# Designing a minibinder against a GIN domain-containing protein

The target was a GIN domain-containing protein from Coxiellaceae, or possibly one domain of it. Its site comprised strands and loops near the N-terminus, which a 94-residue minibinder engaged through backbone pairing and side-chain contacts.

Target sequence: MCVDARRLITETMDLYLEGSAWFAVHVNRKLNVRVAGNGEVVYFGNLALLNQYIFGKGKVEKGISEND

Starting binder: QFFFAYFYEEGRVYFAFALEEDGVPTLFVYMIPEDAEMPEMSEEEMREVRDRMREERENMSPEEMRELFREMMRERGYELEYDEEFARRYFRVQ

Predicted starting complex, target first:
């Protein structure tokens, strides 16, 4: 399952992901993310605060955006 | 596959969750219709809702899960409205 939510510009997000899903999100202030399983979250935006908690082989990475 | 998100956009609070059944993802997005009040769910309360949905996903259809989530949130004082247009506009699910 792939979820692309980059068009939604958020200020804060609390995200829980289980399984092998892939998510792309845009968050401009605060992101709390929990990954259980092998999923991946790619975040965009200039976060002031990132809290990540990974319970497996998943990952949370900052996306690369050269065009905004 | 299970996803649960809680976020703020334009002064409104949204909840979203997605399920995958037989390789077909289904996404639900809800908003609190009255707005200006932010929900103040504790981390423990959010965990309880999340854990119950995760546990029940194998036993319920996506529609049943939608109603379970709505009822759990109502028990905690949140009246939710489903916003299918918002989900279609801002989320691409494959």
């Amino acid at each position: 399952m792939c979820v692309d939510a980059r068009r939604l510009i958020t200020e804060t997000m609390d995200l829980y992901l289980e399984g092998s899903a892939w998510f792309a999100v845009h968050v401009n202030r605060k992101l709390n993310v929990r990954v259980a399983g092998n999923g991946e979250v790619v975040y965009f935006g200039n976060l002031a605060l990132l809290n990540q908690y990974i319970f497996g082989k998943g990952k949370v990475e900052k996306g690369i955006s050269e065009n905004d | 596959q299970f996803f649960f998100a809680y976020f703020y956009e334009e002064g409104r609070v949204y909840f979203a969750f997605a399920l995958e059944e037989d390789g077909v993802p289904t996404l639900f997005v809800y908003m609190i219709p009255e707005d200006a009040e932010m929900p103040e769910m504790s981390e423990e309360e959010m965990r309880e809702v999340r854990d119950r949905m995760r546990e029940e996903r194998e036993n319920m259809s996506p529609e049943e899960m939608r109603e379970l989530f709505r009822e759990m949130m109502r028990e905690r004082g949140y009246e939710l409205e489903y916003d299918e247009e918002f989900a279609r506009r801002y989320f691409r699910v494959q």

All structures and outcomes here came from a structural model and remain unverified predictions, however plausible. Each trial mutated the baseline, the best design up to that point.

## Trial 1: Q1→L

Binder Q1 hydrogen-bonded to the backbone of target S20. With leucine there, predicted binding was essentially unchanged, and the baseline stayed. The variant could not be placed reliably, leaving leucine's contacts unknown.

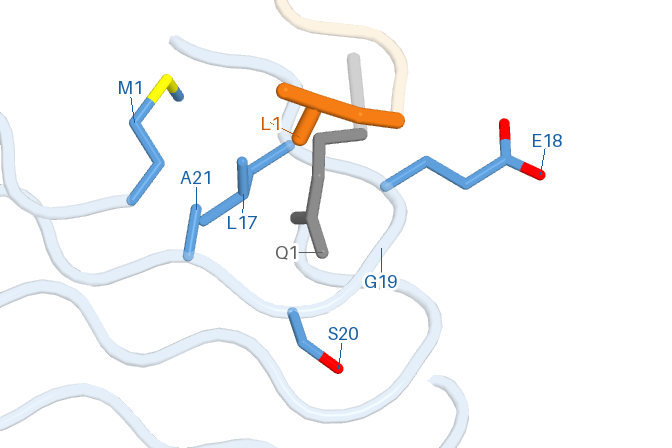
Q1→L near target M1, G19, S20 and A21, with the old side chain gray, the new one orange and target residues blue. Throughout, dashed lines are the polar contacts of just the one model drawn; a bond that most other predictions lack is treated as absent in the text.

## Trial 2: Y8→K/E43→D/R89→E

Binder Y8 paired its backbone with target T12, E43 formed a salt bridge with target R34, and R89 grazed target R7. The variant matched the baseline in silico and was not kept. K8 added backbone pairing with E11 and E89 made a backbone hydrogen bond with R7, but D43 lost the bridge and approached the like-charged target D14. Gains and losses may have cancelled.

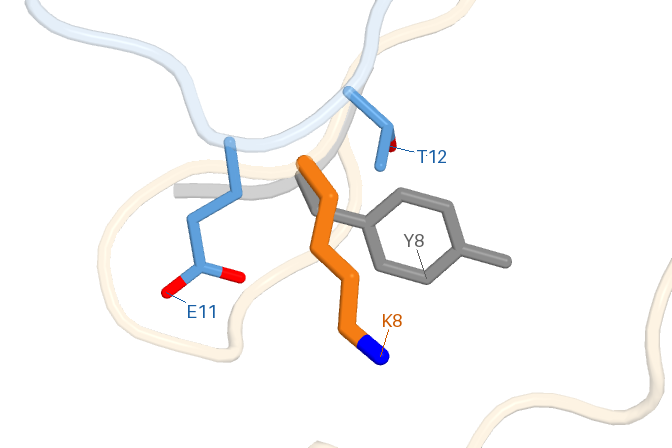
Y8→K beside target E11 and T12.

## Trial 3: R50→Y/R89→Y/Q94→S

Binder R50 rested against target Y16, near the like-charged R34; R89 brushed target R7, and Q94 paired with the backbone of target C2. Predicted binding held level, so the baseline remained. Y50 kept the Y16 contact without the repulsion, Y89 engaged R7, and S94 preserved the pairing. Binder F4 gained packing with Y16, but F2 lost it and F3 left target L15, perhaps offsetting any benefit.

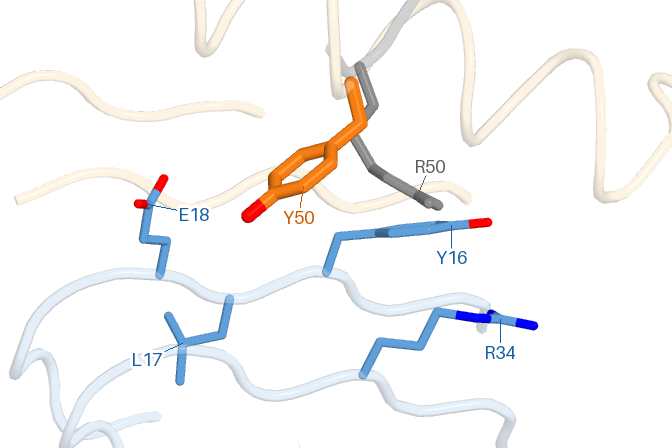
R50→Y with target Y16, E18 and R34.

## Trial 4: A18→L/E20→D/F91→Y

Binder A18 touched target M1, E20 skimmed it, and F91 lay against target A5 and L8. This combination underperformed in silico and was dropped. No dependable pose emerged. Crowding near M1 or a hydroxyl in a nonpolar patch could have been responsible.

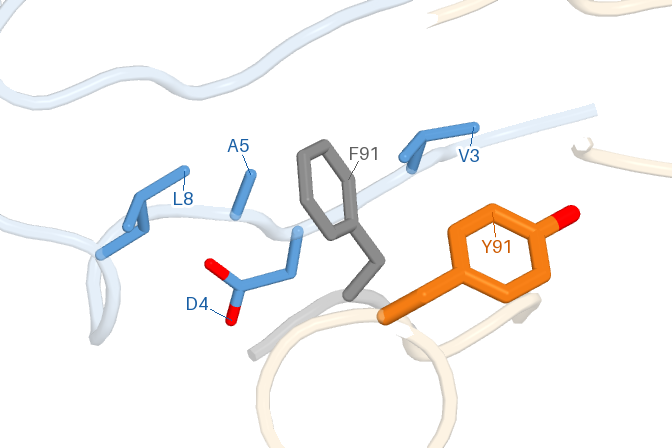
F91→Y near target V3, A5 and L8.

## Trial 5: F3→L

Binder F3, on the first strand, contacted target L15 and F23. Leucine gave stronger predicted binding and became the baseline. It retained both partners and also reached target V3 and L17, while binder F91 gained contact with F23. The smaller, branched side chain probably fitted this hydrophobic patch better than a flat ring.

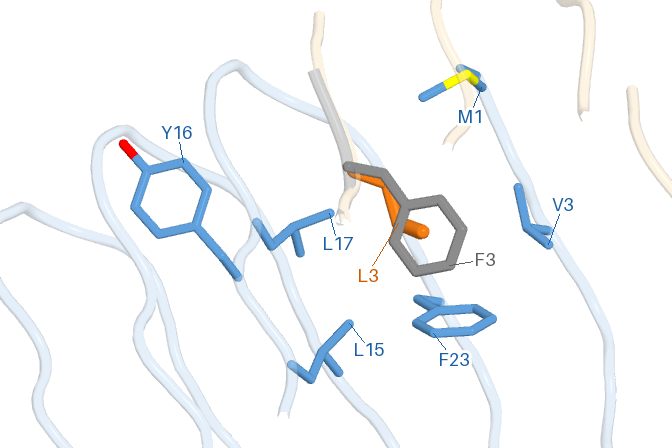
F3→L among target V3, L15, L17 and F23.

## Trial 6: F7→T/E10→Y

Binder F7 nestled against target L8, T10 and M13, while E10 only grazed target E11. Predicted binding weakened, and the pair was discarded. T7 merely brushed target T12, Y10 found no lasting partner, and binder Y6 lost its backbone bond to target D14. Removing the large ring was the likelier cause, though it was not tested alone.

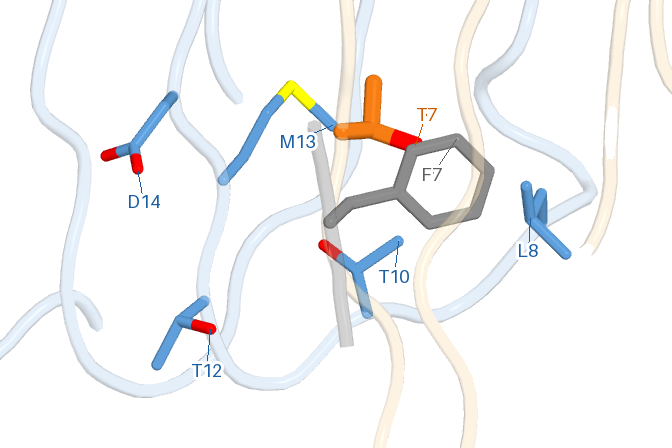
F7→T near target L8, T10, T12 and M13.

## Trial 7: R54→N

From the first helix, binder R54 lay against target Y16 and formed a salt bridge with E18. Asparagine underperformed in silico and was not retained. It hydrogen-bonded to E18 but, being short and neutral, supplied neither the bridge nor the Y16 packing, which plausibly explained the decline.

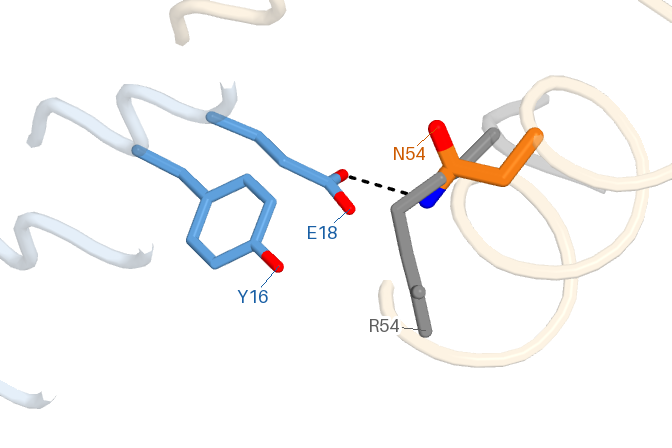
R54→N with target Y16 and E18.

## Trial 8: Y6→F/F86→Y/F91→L

Binder Y6 met target D14 through both backbone pairing and packing, F86 touched target L8, and F91 covered target V3, A5, L8 and F23. Predicted binding was far weaker, so the baseline stood. The complex could not be modelled with confidence. Disturbing the aromatic cover around L8 was one possible cause.

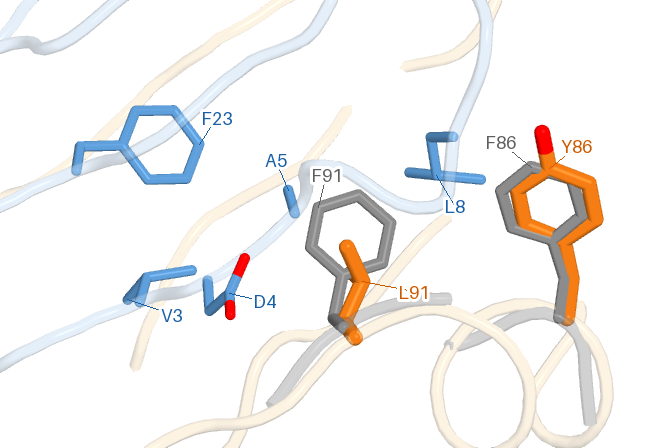
F91→L and F86→Y near target V3, A5, L8 and F23.

## Trial 9: Q1→D/F91→L/R92→E

Binder Q1 touched target G19 and hydrogen-bonded to the S20 and A21 backbone. F91 occupied its nonpolar patch, and R92 paired with the backbone of target D4 near the like-charged R7. The variant badly underperformed in silico and was rejected. Its pose was uncertain; F91→L recurred, but the added negative charges might also have mattered.

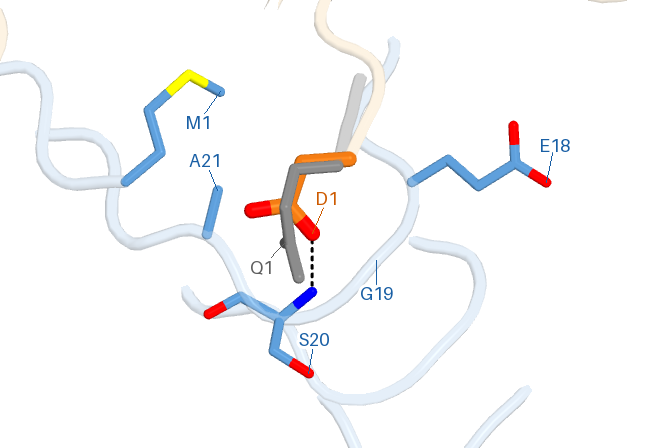
Q1→D near target M1, G19, S20 and A21.

## Trial 10: Y8→P

Binder Y8 made backbone hydrogen bonds with target E11 and T12. Proline weakened predicted binding and was set aside. No reliable pose resulted, but proline lacks an amide hydrogen and restricts the backbone, so it probably disrupted strand pairing.

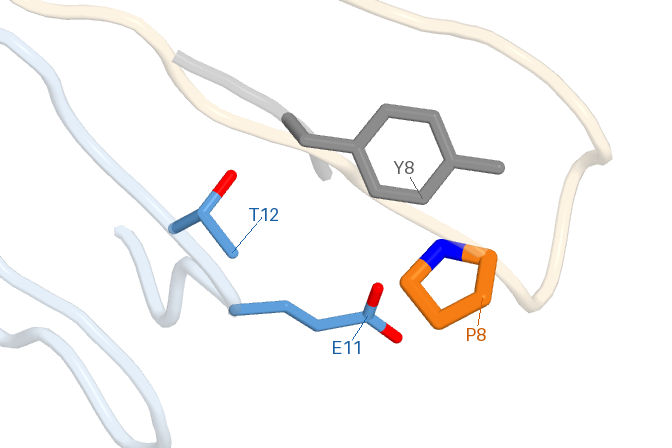
Y8→P laid onto the earlier design's pose, beside target E11 and T12.

## Trial 11: F7→M/Y8→I/F91→L

Binder F7 contacted target L8, T10 and M13, Y8 paired with target E11 and T12, and F91 also met L8. Replacing these aromatics left predicted binding much weaker, with no trustworthy pose, and the baseline was kept. Every variant containing F91→L had fallen steeply, casting suspicion on that mutation without isolating it.

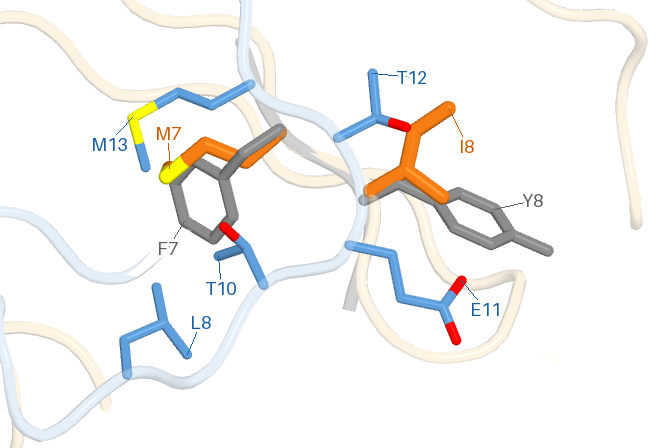
F7→M and Y8→I near target L8, T10, E11, T12 and M13.

## Trial 12: A5→G/Y6→H

Binder A5 lightly touched target D14 and L15, while Y6 paired with and leaned on D14. The variant underperformed the baseline in silico and went no further. Both positions kept their contacts, yet binder L3 lost target V3 and L15. Glycine's flexibility may have loosened the strand, although histidine could have contributed.

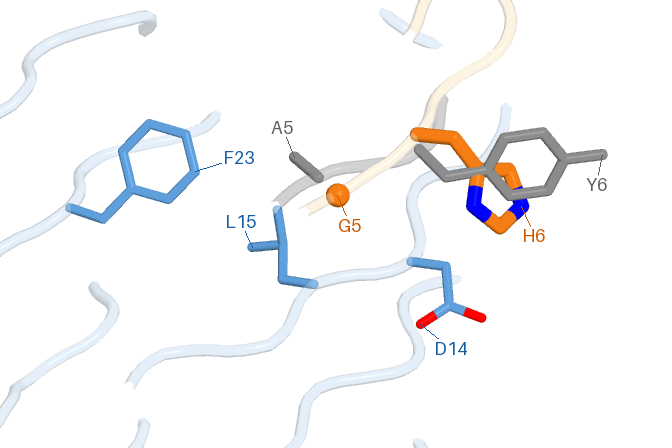
Y6→H and A5→G near target D14, L15 and F23.

## Trial 13: P25→F/R57→F

Binder P25, on the third strand, touched target M1, and R57 formed a salt bridge with target E18. Predicted binding dropped sharply, and neither mutation was kept. The binder's placement was unresolved. A ring might have crowded M1, while F57 offered no polar partner for E18.

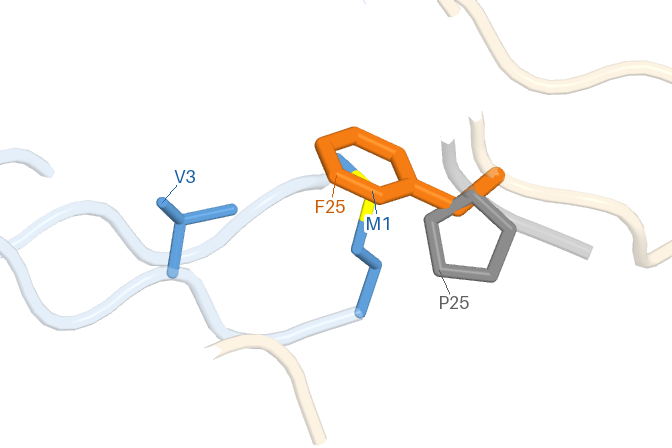
P25→F near target M1 and V3.

## Trial 14: Y6→E/Y8→K/R57→Y

Binder Y6 and Y8 paired with the target backbone at D14, E11 and T12, and R57 bridged to target E18. This variant far outperformed the baseline in silico and replaced it. E6 and K8 preserved the pairing, although E6 sat near the like-charged D14. Y57 both hydrogen-bonded to E18 and pressed against it, while binder R54 lost its salt bridge and Q1 gained contact with target M1. Tyrosine's combination of ring and hydroxyl may have helped, but no mutation could be credited individually.

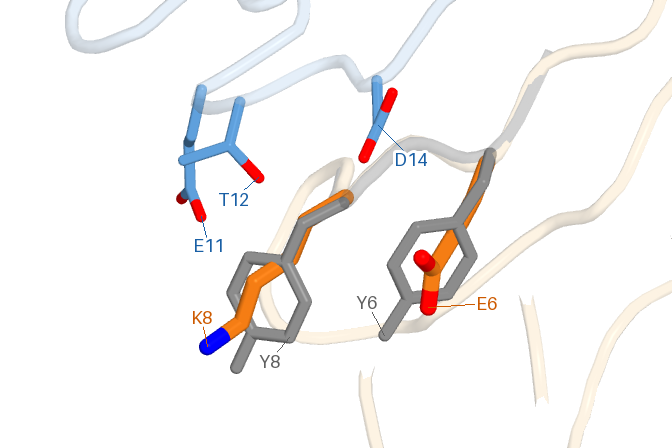
Y8→K and Y6→E with target E11, T12 and D14.

## Trial 15: E9→R/Y78→F

Binder E9 rested on target L8, whereas Y78, in a loop, had no persistent target contact. Predicted binding grew stronger, and both mutations entered the baseline. R9 kept L8 and added a hydrogen bond to the backbone of target I9; F78 still had no steady partner. Binder A5 gained target M13, and F91 exchanged target F23 for V3. Arginine's reach offered a plausible explanation, though F78 could have acted indirectly.

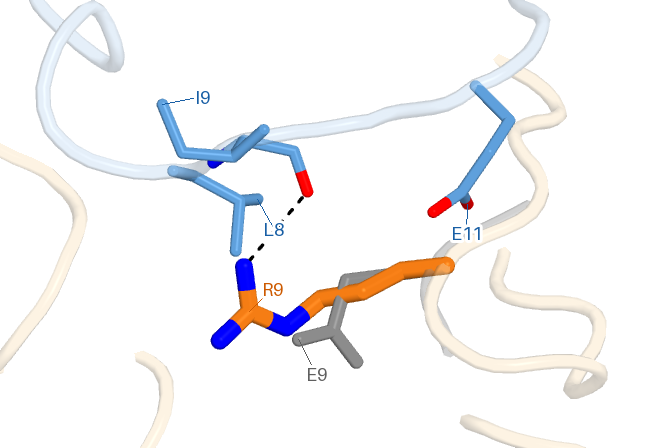
E9→R beside target L8, I9 and E11.

## Trial 16: P25→Y

Binder P25 sat against target M1. With tyrosine, predicted binding was much weaker, and proline was retained. Y25 only skimmed M1, and binder L3, A5 and R54 lost target V3, M13 and Y16, respectively. Together with the variant containing P25→F, this suggested that a bulky ring here unsettled the wider interface.

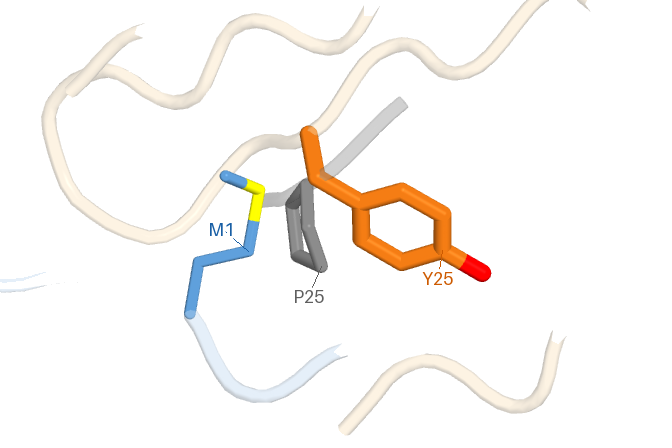
P25→Y beside target M1.

## Trial 17: F2→R

Binder F2 lay against target Y16 and paired with the backbone of E18. Arginine greatly underperformed in silico and was discarded. R2 kept the pairing, and both it and binder R54 formed salt bridges with E18. However, F2 and R54 no longer covered Y16, and binder Y57 lost E18. The added charge pairing apparently could not replace that packing.

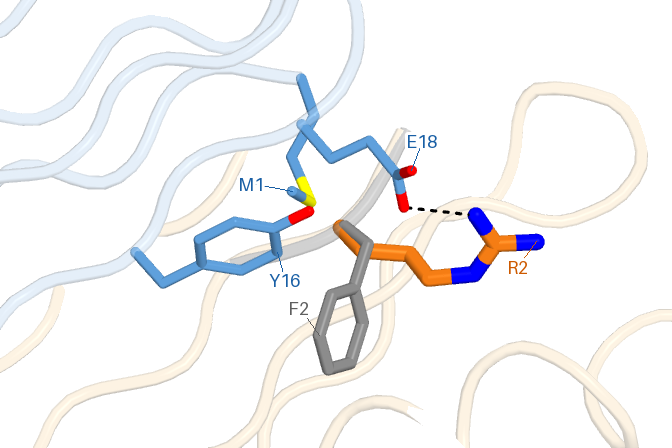
F2→R with target M1, Y16 and E18.

## The final design and what the target favored

The best design came from trial 15 and carried F3→L/Y6→E/Y8→K/E9→R/R57→Y/Y78→F. It far outperformed the starting binder in silico, with a confidently modelled interface.

Final binder: QFLFAEFKREGRVYFAFALEEDGVPTLFVYMIPEDAEMPEMSEEEMREVRDRMREEYENMSPEEMRELFREMMRERGFELEYDEEFARRYFRVQ

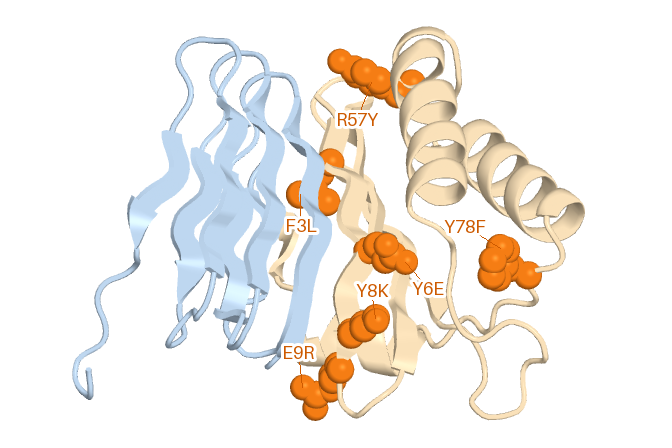
The final complex, with the target pale blue, the binder pale orange and side chains differing from the start as orange spheres.

The predictions favored backbone pairing from binder positions 2, 4, 6 and 8 to the target's E11–E18 strand, and from 92 and 94 to target D4 and C2. Positions 6 and 8 accepted charged side chains, but proline at 8 was disfavored.

Between these strands, the model preferred leucine at binder position 3 for target V3, L15, L17 and F23. Combined mutations suggested, less firmly, keeping phenylalanine at 7 and 91 around target L8. Target Y16 and E18 were best served by binder F2 and the long side chain of R54, while Y57 and R9 supplied hydrogen bonds in the winning combinations. The predictions argued against bulky rings at 25, shortening 54, and trading the aromatic at 2 for a salt bridge.